Side-chain requirements of a minibinder against papillomavirus E6

This site on the papillomavirus protein E6 mixes exposed hydrophobic side chains with arginines, lysines and histidines. A binder must cover the nonpolar surface while leaving the neighbouring polar groups either paired or open to water. The structures and binding changes described here are all computed from a model of the interface, and none is measured.

The target sequence is: MERLLPHNLEDYCRVFAISFFEIRMPCLFCKFTVPTVDLASFHCKQLRLVWRDSACFACCGKCIRLLAKHEFDHYCICVCKGTTLEHLCKKDLASVIVRCVECLSLLDFAEKLYCDRKGLPFYLVRTHWRNCCRNCLRKDDWEQCEY

The starting design, a three-helix minibinder of 63 residues, is: SDKEIRRIYYELLPGDIDIKERIKILEDLLKNASGEIKELIKRIIKALKEEEKELEKEFKKQQ

The predicted pose of the binder on its target:
């Protein structure tokens, strides 16, 4: 039983034999049912499901943003350029895992490169590197890929 | 509380970073570092070690 507890939504659907669109899962923080759009976003961010007393939780987009802000405000250790980041990690920028400061989305190589070229600094928050994903960079923009 | 938020944060993201491996890389870099980069590396190592200590306390409580 314990060995079969899923840690992501793909495995959750497989283990419990339900469609992704049938999932009704509470948010760990606010306890409201996480909207399907937010569940899809949670999955794409590769965040882990949290289990409490046999109940399974995800996080809604609003609570993820509040968490990200709290962690940044309290636990930002340093800032650096992309070249310094590559030196510190002994990895190419393409290989370094970076998450968004606002929404915790994983940044792809194009996003990391854009941040570096625009002079947007990389932040170390606790143990994770942060910058801005393309969606959060476009928040003041009315382009059609906003969610 | 800060302790509860730390636990939840790492439950959501437990596989992003191997803290011990990162510390080893930084300690190796420190051997030849100088100037501002040396001080930056020292600060990061200190922060990572403190975080590792706090996480070990939380994991042992769960046992």
């Amino acid at each position: 039983m314990e060995r079969l507890l899923p840690h992501n939504l793909e495995d959750y659907c497989r283990v419990f034999a339900i469609s992704f669109f049938e999932i009704r899962m509470p948010c760990l923080f606010c306890k409201f049912t996480v909207p399907t759009v937010d569940l899809a976003s949670f999955h794409c961010k590769q965040l882990r499901l949290v289990w409490r007393d046999s109940a399974c939780f995800a996080c809604c987009g609003k609570c993820i943003r509040l968490l990200a802000k709290h962690e940044f405000d309290h636990y930002c250790i340093c800032v650096c350029k992309g070249t310094t980041l590559e030196h510190l990690c002994k990895k190419d920028l393409a290989s370094v895992i970076v998450r968004c400061v606002e929404c915790l989305s994983l940044l792809d190589f194009a996003e990391k490169l854009y941040c570096d070229r625009k002079g947007l600094p990389f932040y170390l928050v606790r143990t994770h590197w942060r910058n801005c994903c393309r969606n959060c960079l476009r928040k003041d923009d009315w382009e059609q890929c906003e969610y | 509380s800060d302790k509860e938020i730390r636990r939840i944060y790492y439950e959501l993201l437990p596989g992003d970073i191997d803290i011990k491996e990162r510390i080893k890389i930084l300690e190796d870099l420190l051997k030849n570092a100088s100037g501002e980069i040396k001080e930056l590396i020292k600060r990061i190592i200190k922060a990572l070690k403190e975080e590792e200590k706090e996480l070990e306390k939380e994991f042992k409580k769960q046992q």

Each variant makes swaps in the current lead, initially this starting design, and is compared with it.

Y10E+A47F replaces binder Tyr10, which lies against target Arg126 and His128 and hydrogen-bonds to Thr127, and binder Ala47, which touches target Ile77. The pair is a predicted loss for binding. Glu10 makes only a hydrogen bond to His128, and Phe47 finds no new partner, so the missing tyrosine contacts may be responsible.

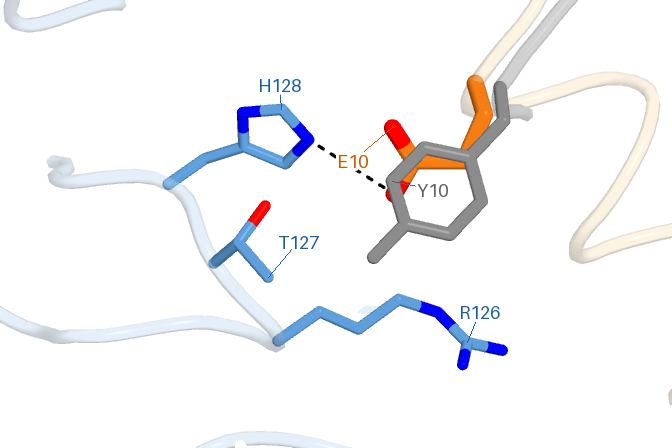
Y10E beside target Arg126, Thr127 and His128, with the old side chain gray, the new one orange and target residues blue. Only one of the repeated predictions is pictured each time, with dashes for its possible hydrogen bonds; a bond that most other predictions lack is treated as absent in the text.

R6K+E11D alters binder Arg6, which rests against the like-charged target Arg126, and binder Glu11, which touches target Val50 and forms a salt bridge with Arg52. The variant is predicted to perform worse than the current lead. Both shorter residues keep these contacts, leaving the result largely unexplained, although binder Tyr10 loses its bond to target Thr127.

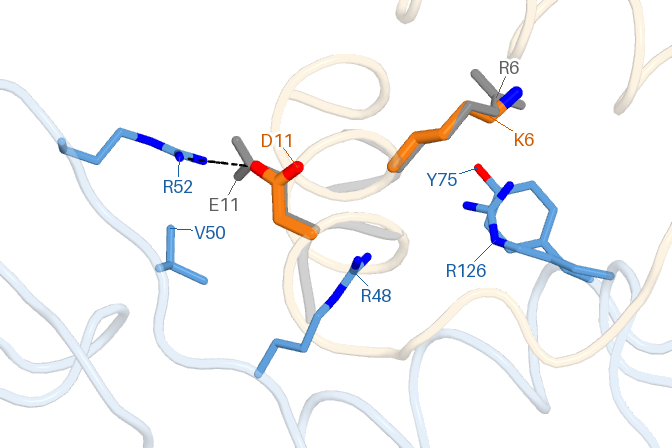
R6K+E11D with target Val50, Arg52 and Arg126.

In R22P+I37E, binder Arg22 initially hydrogen-bonds to the backbone of target Thr127, and binder Ile37 meets target His87. Computationally, the variant binds comparably to the lead and is not kept. Pro22 makes no lasting contact, while Glu37 hydrogen-bonds to His87, perhaps in compensation.

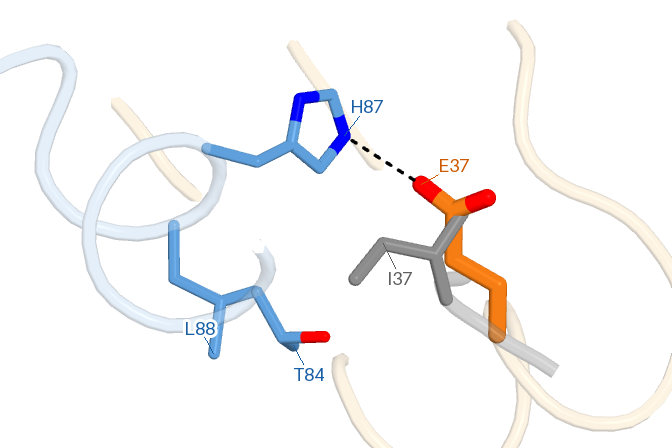
I37E with target Thr84, His87 and Leu88.

L13M+L29V changes binder Leu13, a loop residue against target Leu47, Arg99 and His128, and binder Leu29, against target His87, Leu88 and Lys90. Predicted association is on par with the lead, which stands. Met13 trades His128 for target Leu104, and Val29 no longer reaches Leu88, suggesting some latitude in nonpolar shape.

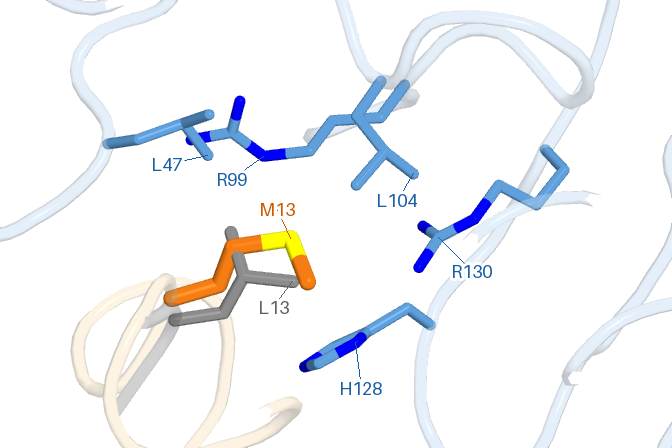
L13M with target Leu47, Arg99, Leu104 and His128.

L40I+E51K involves binder Leu40, on target Cys78, and binder Glu51, which touches target Thr127 and pairs with Arg126. Predicted binding moves sharply downward. Ile40 still meets Cys78 and Lys51 hydrogen-bonds to Thr127, but the salt bridge is gone. Reversing the charge beside an arginine is the likelier cause.

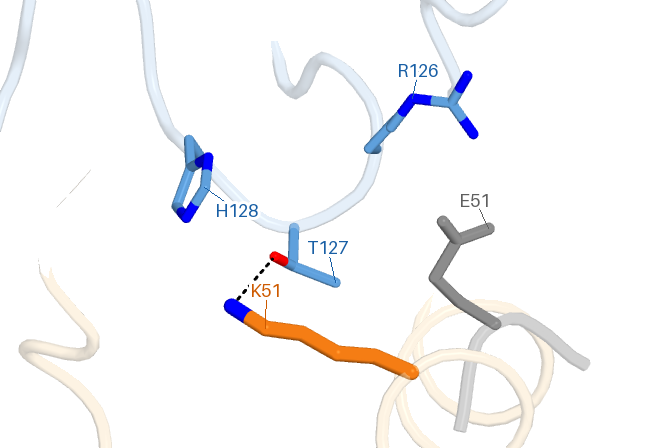
E51K with target Arg126, Thr127 and His128.

L12Q+L26F replaces binder Leu12, which sits among target Phe42, Val50 and Cys59 and shares a backbone hydrogen bond with Arg48, and binder Leu26, on target Leu88. This is a large predicted loss. The variant cannot be placed reliably, so its contacts are unknown. A polar amide in a hydrophobic recess is a plausible cost, though the bulkier Phe26 may contribute.

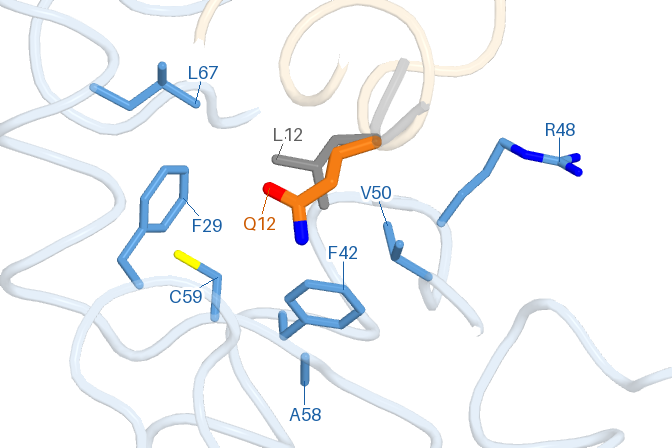
L12Q with target Phe42, Arg48, Val50 and Cys59.

E4I+I5L changes binder Glu4, which has no stable partner, and binder Ile5, which leans on target His70. The variant performs better in the model and becomes the current lead. Ile4 also lacks a partner and Leu5 stays on His70, so contacts do not explain the gain. Leucine's greater helix propensity may help.

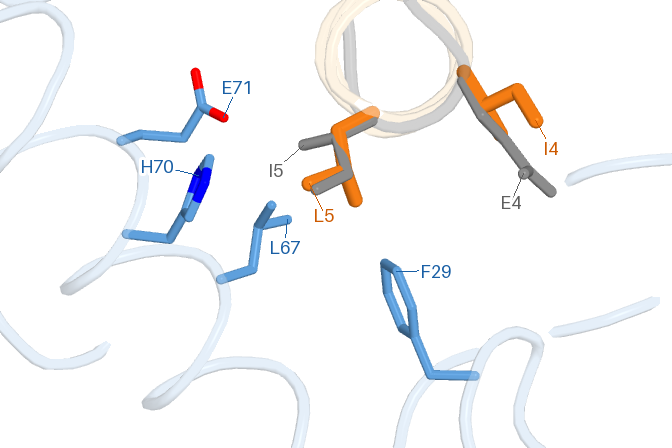
E4I+I5L with target Phe29, Leu67 and His70.

R6D+I19H exchanges binder Arg6, beside target Arg126, and binder Ile19, on target Thr127. Computationally, the variant binds less favorably than the lead. Asp6 pairs with Arg126 and hydrogen-bonds to target Tyr75, but approaches target Glu71, while His19 only grazes Thr127. Repulsion between the acids or looser packing may outweigh the new bonds.

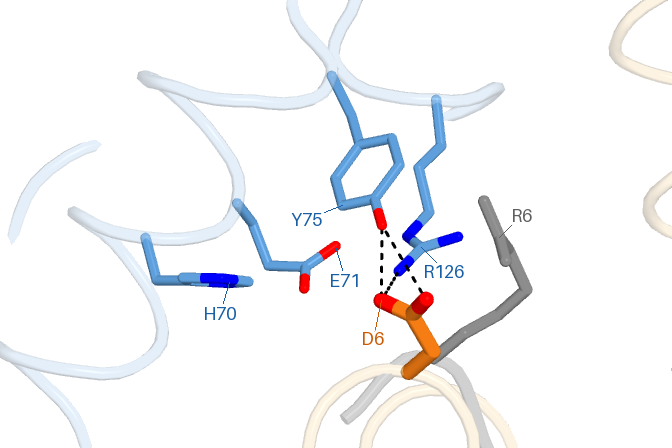
R6D with target Glu71, Tyr75 and Arg126.

In D2E+Y9F, binder Asp2 initially just brushes target His70 and Tyr75. Binder Tyr9 lies against target Leu67, Glu71, Arg126 and His128, hydrogen-bonding to His128 and Arg130. The variant's predicted association is favored, and both swaps are carried forward. Glu2 hydrogen-bonds to His70 and Tyr75, probably through its longer reach, and binder Asp16 gains a salt bridge to target Lys91. Phe9 keeps most of the ring's packing, so the hydroxyl appears dispensable.

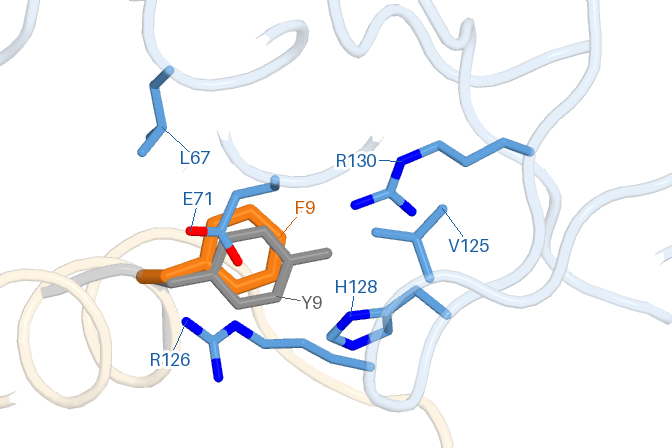
Y9F with target Leu67, Glu71, His128 and Arg130.

P14L+L40F alters binder Pro14, a loop residue against target Arg48, and binder Leu40, on target Cys78. Computed binding falls steeply. The binder shifts, with Leu14 now on target Arg99 and His128, Phe40 still on Cys78, and binder Glu2 stripped of its hydrogen bonds. A looser loop or added bulk could drive the displacement.

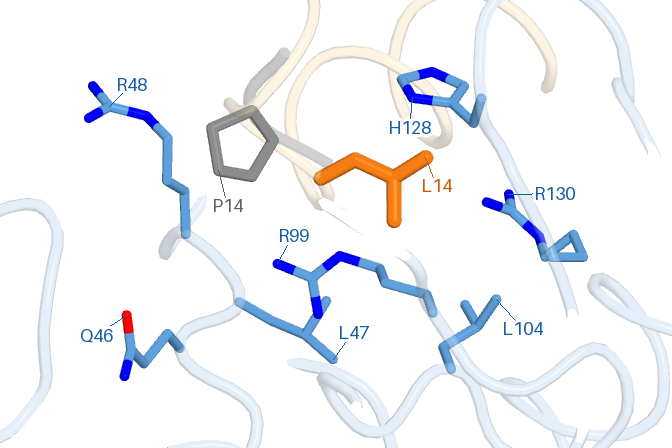
P14L with target Arg48, Arg99 and His128.

I8H+F9A replaces binder Ile8, on target Leu28 and Phe29, and binder Phe9, on target Leu67, Glu71 and Arg126. The pair is a predicted gain and enters the lead. His8 preserves the packing and adds a hydrogen bond to target Arg52, while Ala9 touches only Leu67. Binder Tyr10 and Glu11 gain backbone hydrogen bonds with target Arg48, and binder Leu12 reaches target Leu28. Together the swaps may seat the first helix more closely.

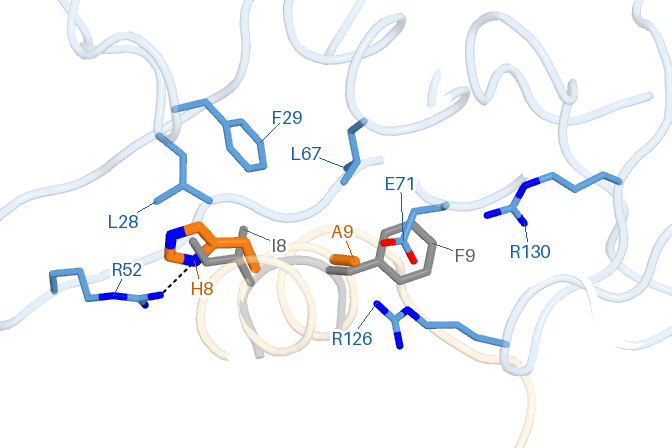
I8H+F9A with target Leu28, Phe29, Arg52 and Leu67.

E11R+L12I changes binder Glu11, paired with target Arg52, and binder Leu12, now surrounded by target Leu28, Phe29, Phe42 and Val50. The variant is predicted to perform far worse than the lead. Arg11 loses the salt bridge, and Ile12 keeps its backbone bond but packs against target Leu67 instead. Both charge reversal and altered branching could contribute.

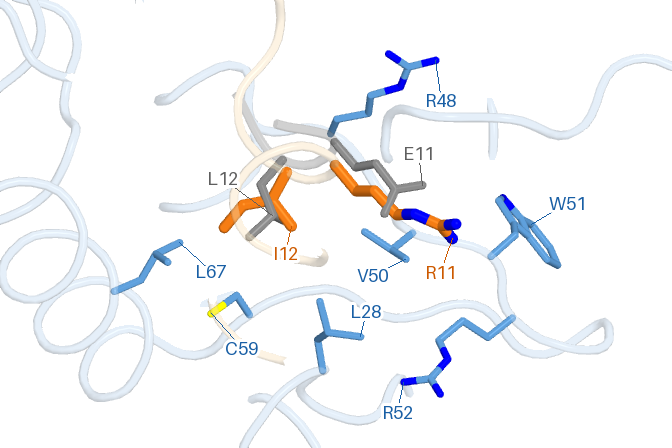
E11R+L12I with target Leu28, Val50, Arg52 and Leu67.

I41V+E51P exchanges binder Ile41, on target Leu88, and binder Glu51, paired with target Arg126. Computationally, binding is much less favorable. Val41 scarcely reaches Leu88, Pro51 has no stable contact, and binder Glu2 loses its hydrogen bonds. Besides removing the salt bridge, proline may distort the third helix, since it lacks a backbone amide hydrogen.

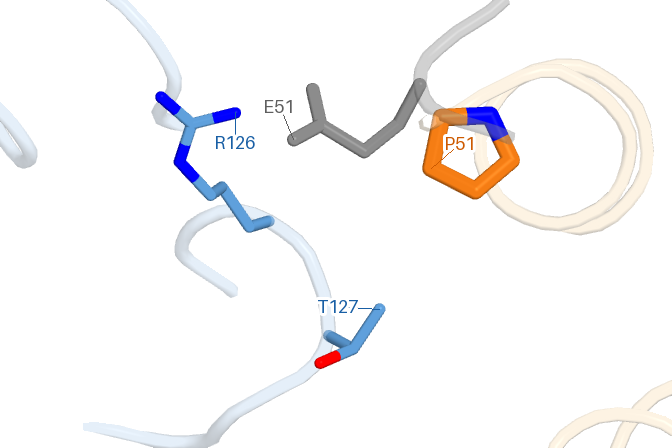
E51P with target Arg126 and Thr127.

A9Y+P14A alters binder Ala9, on target Leu67, and binder Pro14, on target Arg48. Predicted association is on par with the lead, which is retained. Tyr9 recovers broader packing and a hydrogen bond to target Arg130, but Ala14 hardly meets Arg48, and binder Tyr10 and Glu11 lose their backbone bonds to it. These changes may roughly cancel.

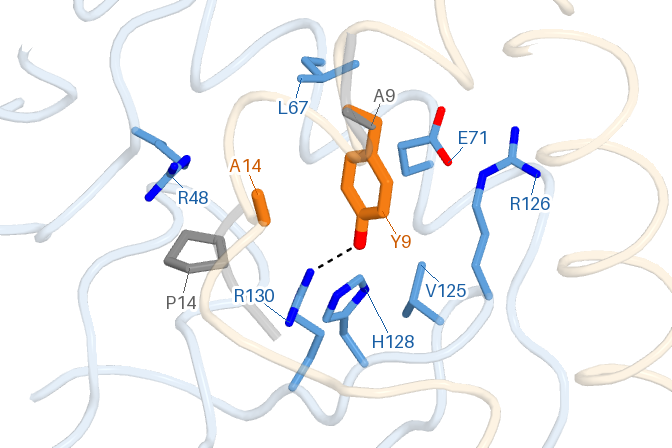
A9Y+P14A with target Arg48, Leu67 and Arg130.

E2F+E11K replaces binder Glu2, bonded to target His70 and Tyr75, and binder Glu11, which engages target Arg48, Val50 and Arg52. Modelled binding drops sharply. Phe2 rests on target His70 and His74 without hydrogen bonds, and Lys11 retains only Val50. A positive charge near Arg52 is again a likely penalty.

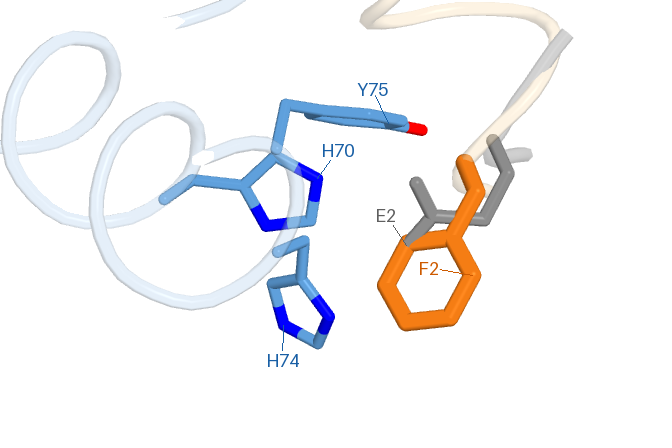
E2F with target His70, His74 and Tyr75.

L12V+L40H changes binder Leu12, in the recess by target Phe42 and Val50, and binder Leu40, on target Cys78. The pair is a large predicted loss. Val12 holds its backbone bond but contacts target Leu47 and Cys59 instead, while His40 only skims Cys78 and target Val79. Poorer hydrophobic packing at either site could account for this.

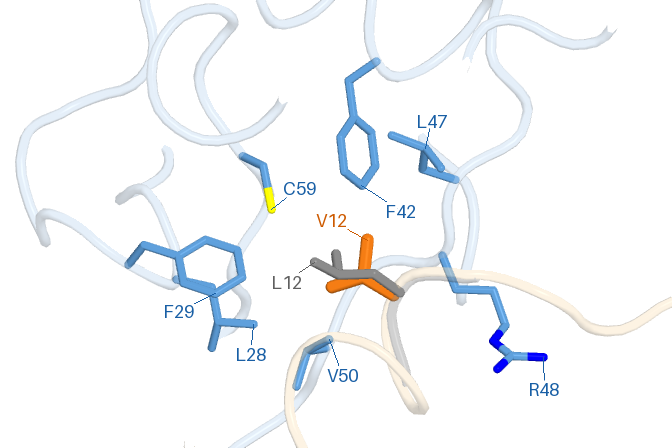
L12V with target Phe42, Leu47, Val50 and Cys59.

A9Y+R43K involves binder Ala9, on target Leu67, and binder Arg43, marginally touching target Ile77 and Cys78. The variant performs worse than the lead in the model. Tyr9 hydrogen-bonds to target His128 and Arg130, and Lys43 to the Ile77 backbone. However, binder Glu11 and Pro14 lose contacts with target Arg48, and binder Asp16 its bridge to target Lys91, which may cost more than the new bonds return.

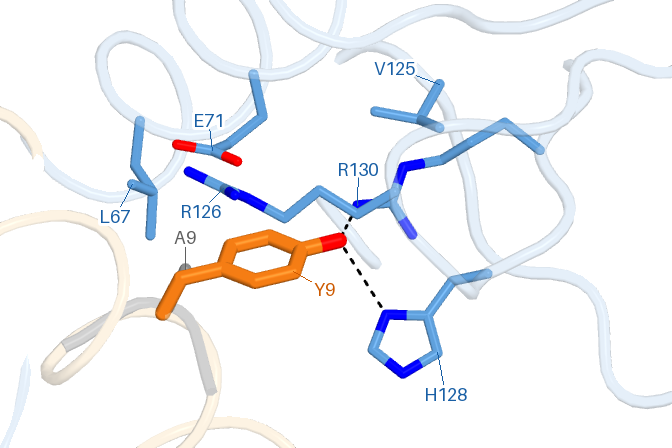
A9Y with target Leu67, His128 and Arg130.

H8S+E11D shortens binder His8, which covers target Leu28 and Phe29, and binder Glu11, both of which bond to target Arg52. Computationally, the variant binds less favorably. Ser8 keeps only Phe29, whereas Asp11 preserves the glutamate's contacts. The missing imidazole is a plausible cause, but Asp11 also accompanies an earlier loss and may share responsibility.

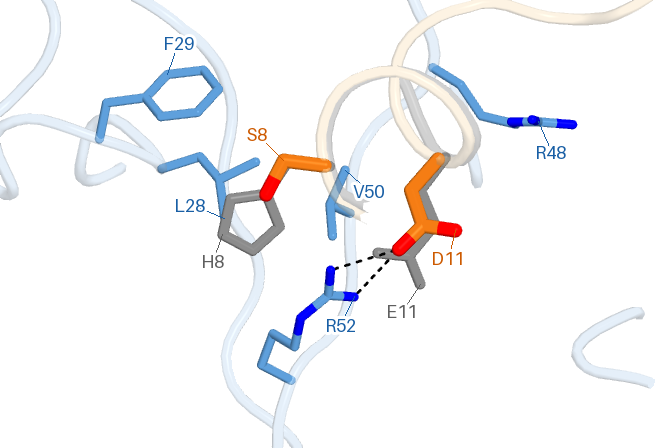
H8S+E11D with target Leu28, Phe29 and Arg52.

L26I+E51N alters binder Leu26, now only glancing target Leu88, and binder Glu51, paired with target Arg126. Predicted association is strongly disfavored. Ile26 remains peripheral, and Asn51 merely brushes target Tyr75, Ile77 and Arg126. Losing the salt bridge therefore seems costly even without charge reversal or proline, although an effect of Ile26 cannot be excluded.

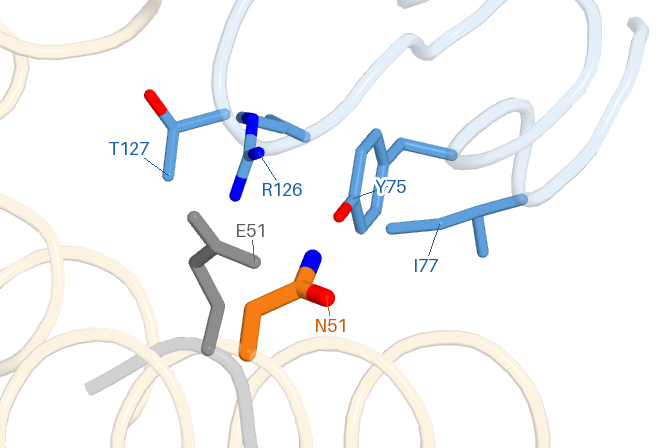
E51N with target Tyr75, Ile77 and Arg126.

The best design overall carries D2E+E4I+I5L+I8H+Y9A, all in the first helix, and is predicted to bind far better than the start, with a confidently modelled interface. Its sequence is: SEKILRRHAYELLPGDIDIKERIKILEDLLKNASGEIKELIKRIIKALKEEEKELEKEFKKQQ

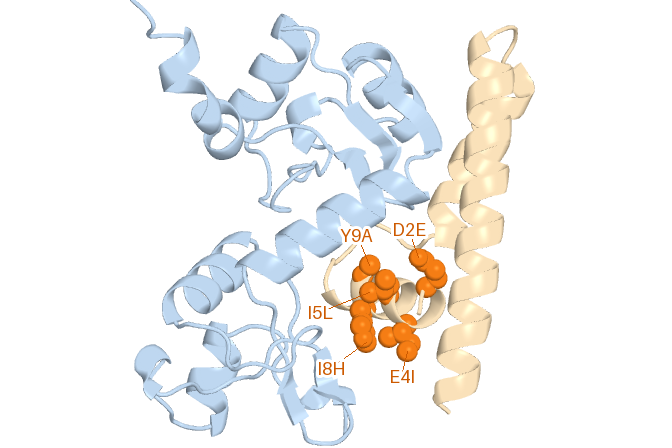
The final complex, with the target pale blue, the binder pale orange and side chains differing from the start as orange spheres.

Because every swap comes paired with another, preferences at single positions remain inferences. The predictions favor leucine at binder position 12, against target Leu28, Phe29, Phe42 and Val50, and glutamates at binder positions 11 and 51, facing target Arg52 and Arg126 respectively. They also favor binder Glu2, long enough to reach target His70 and Tyr75, and binder His8 with a small Ala9, a combination accompanied by extra backbone bonds to target Arg48. Binder Ile4 and Leu5 are favored together, for less evident reasons.

Aliphatic side chains at binder positions 29, 40, 41 and 44 cover the patch around target Cys78 and Leu88, and every replacement of Leu40 coincides with a large predicted loss. The predictions argue most clearly against polar or beta-branched residues at binder position 12, positive charge at 11, and removal of the carboxylate at 51.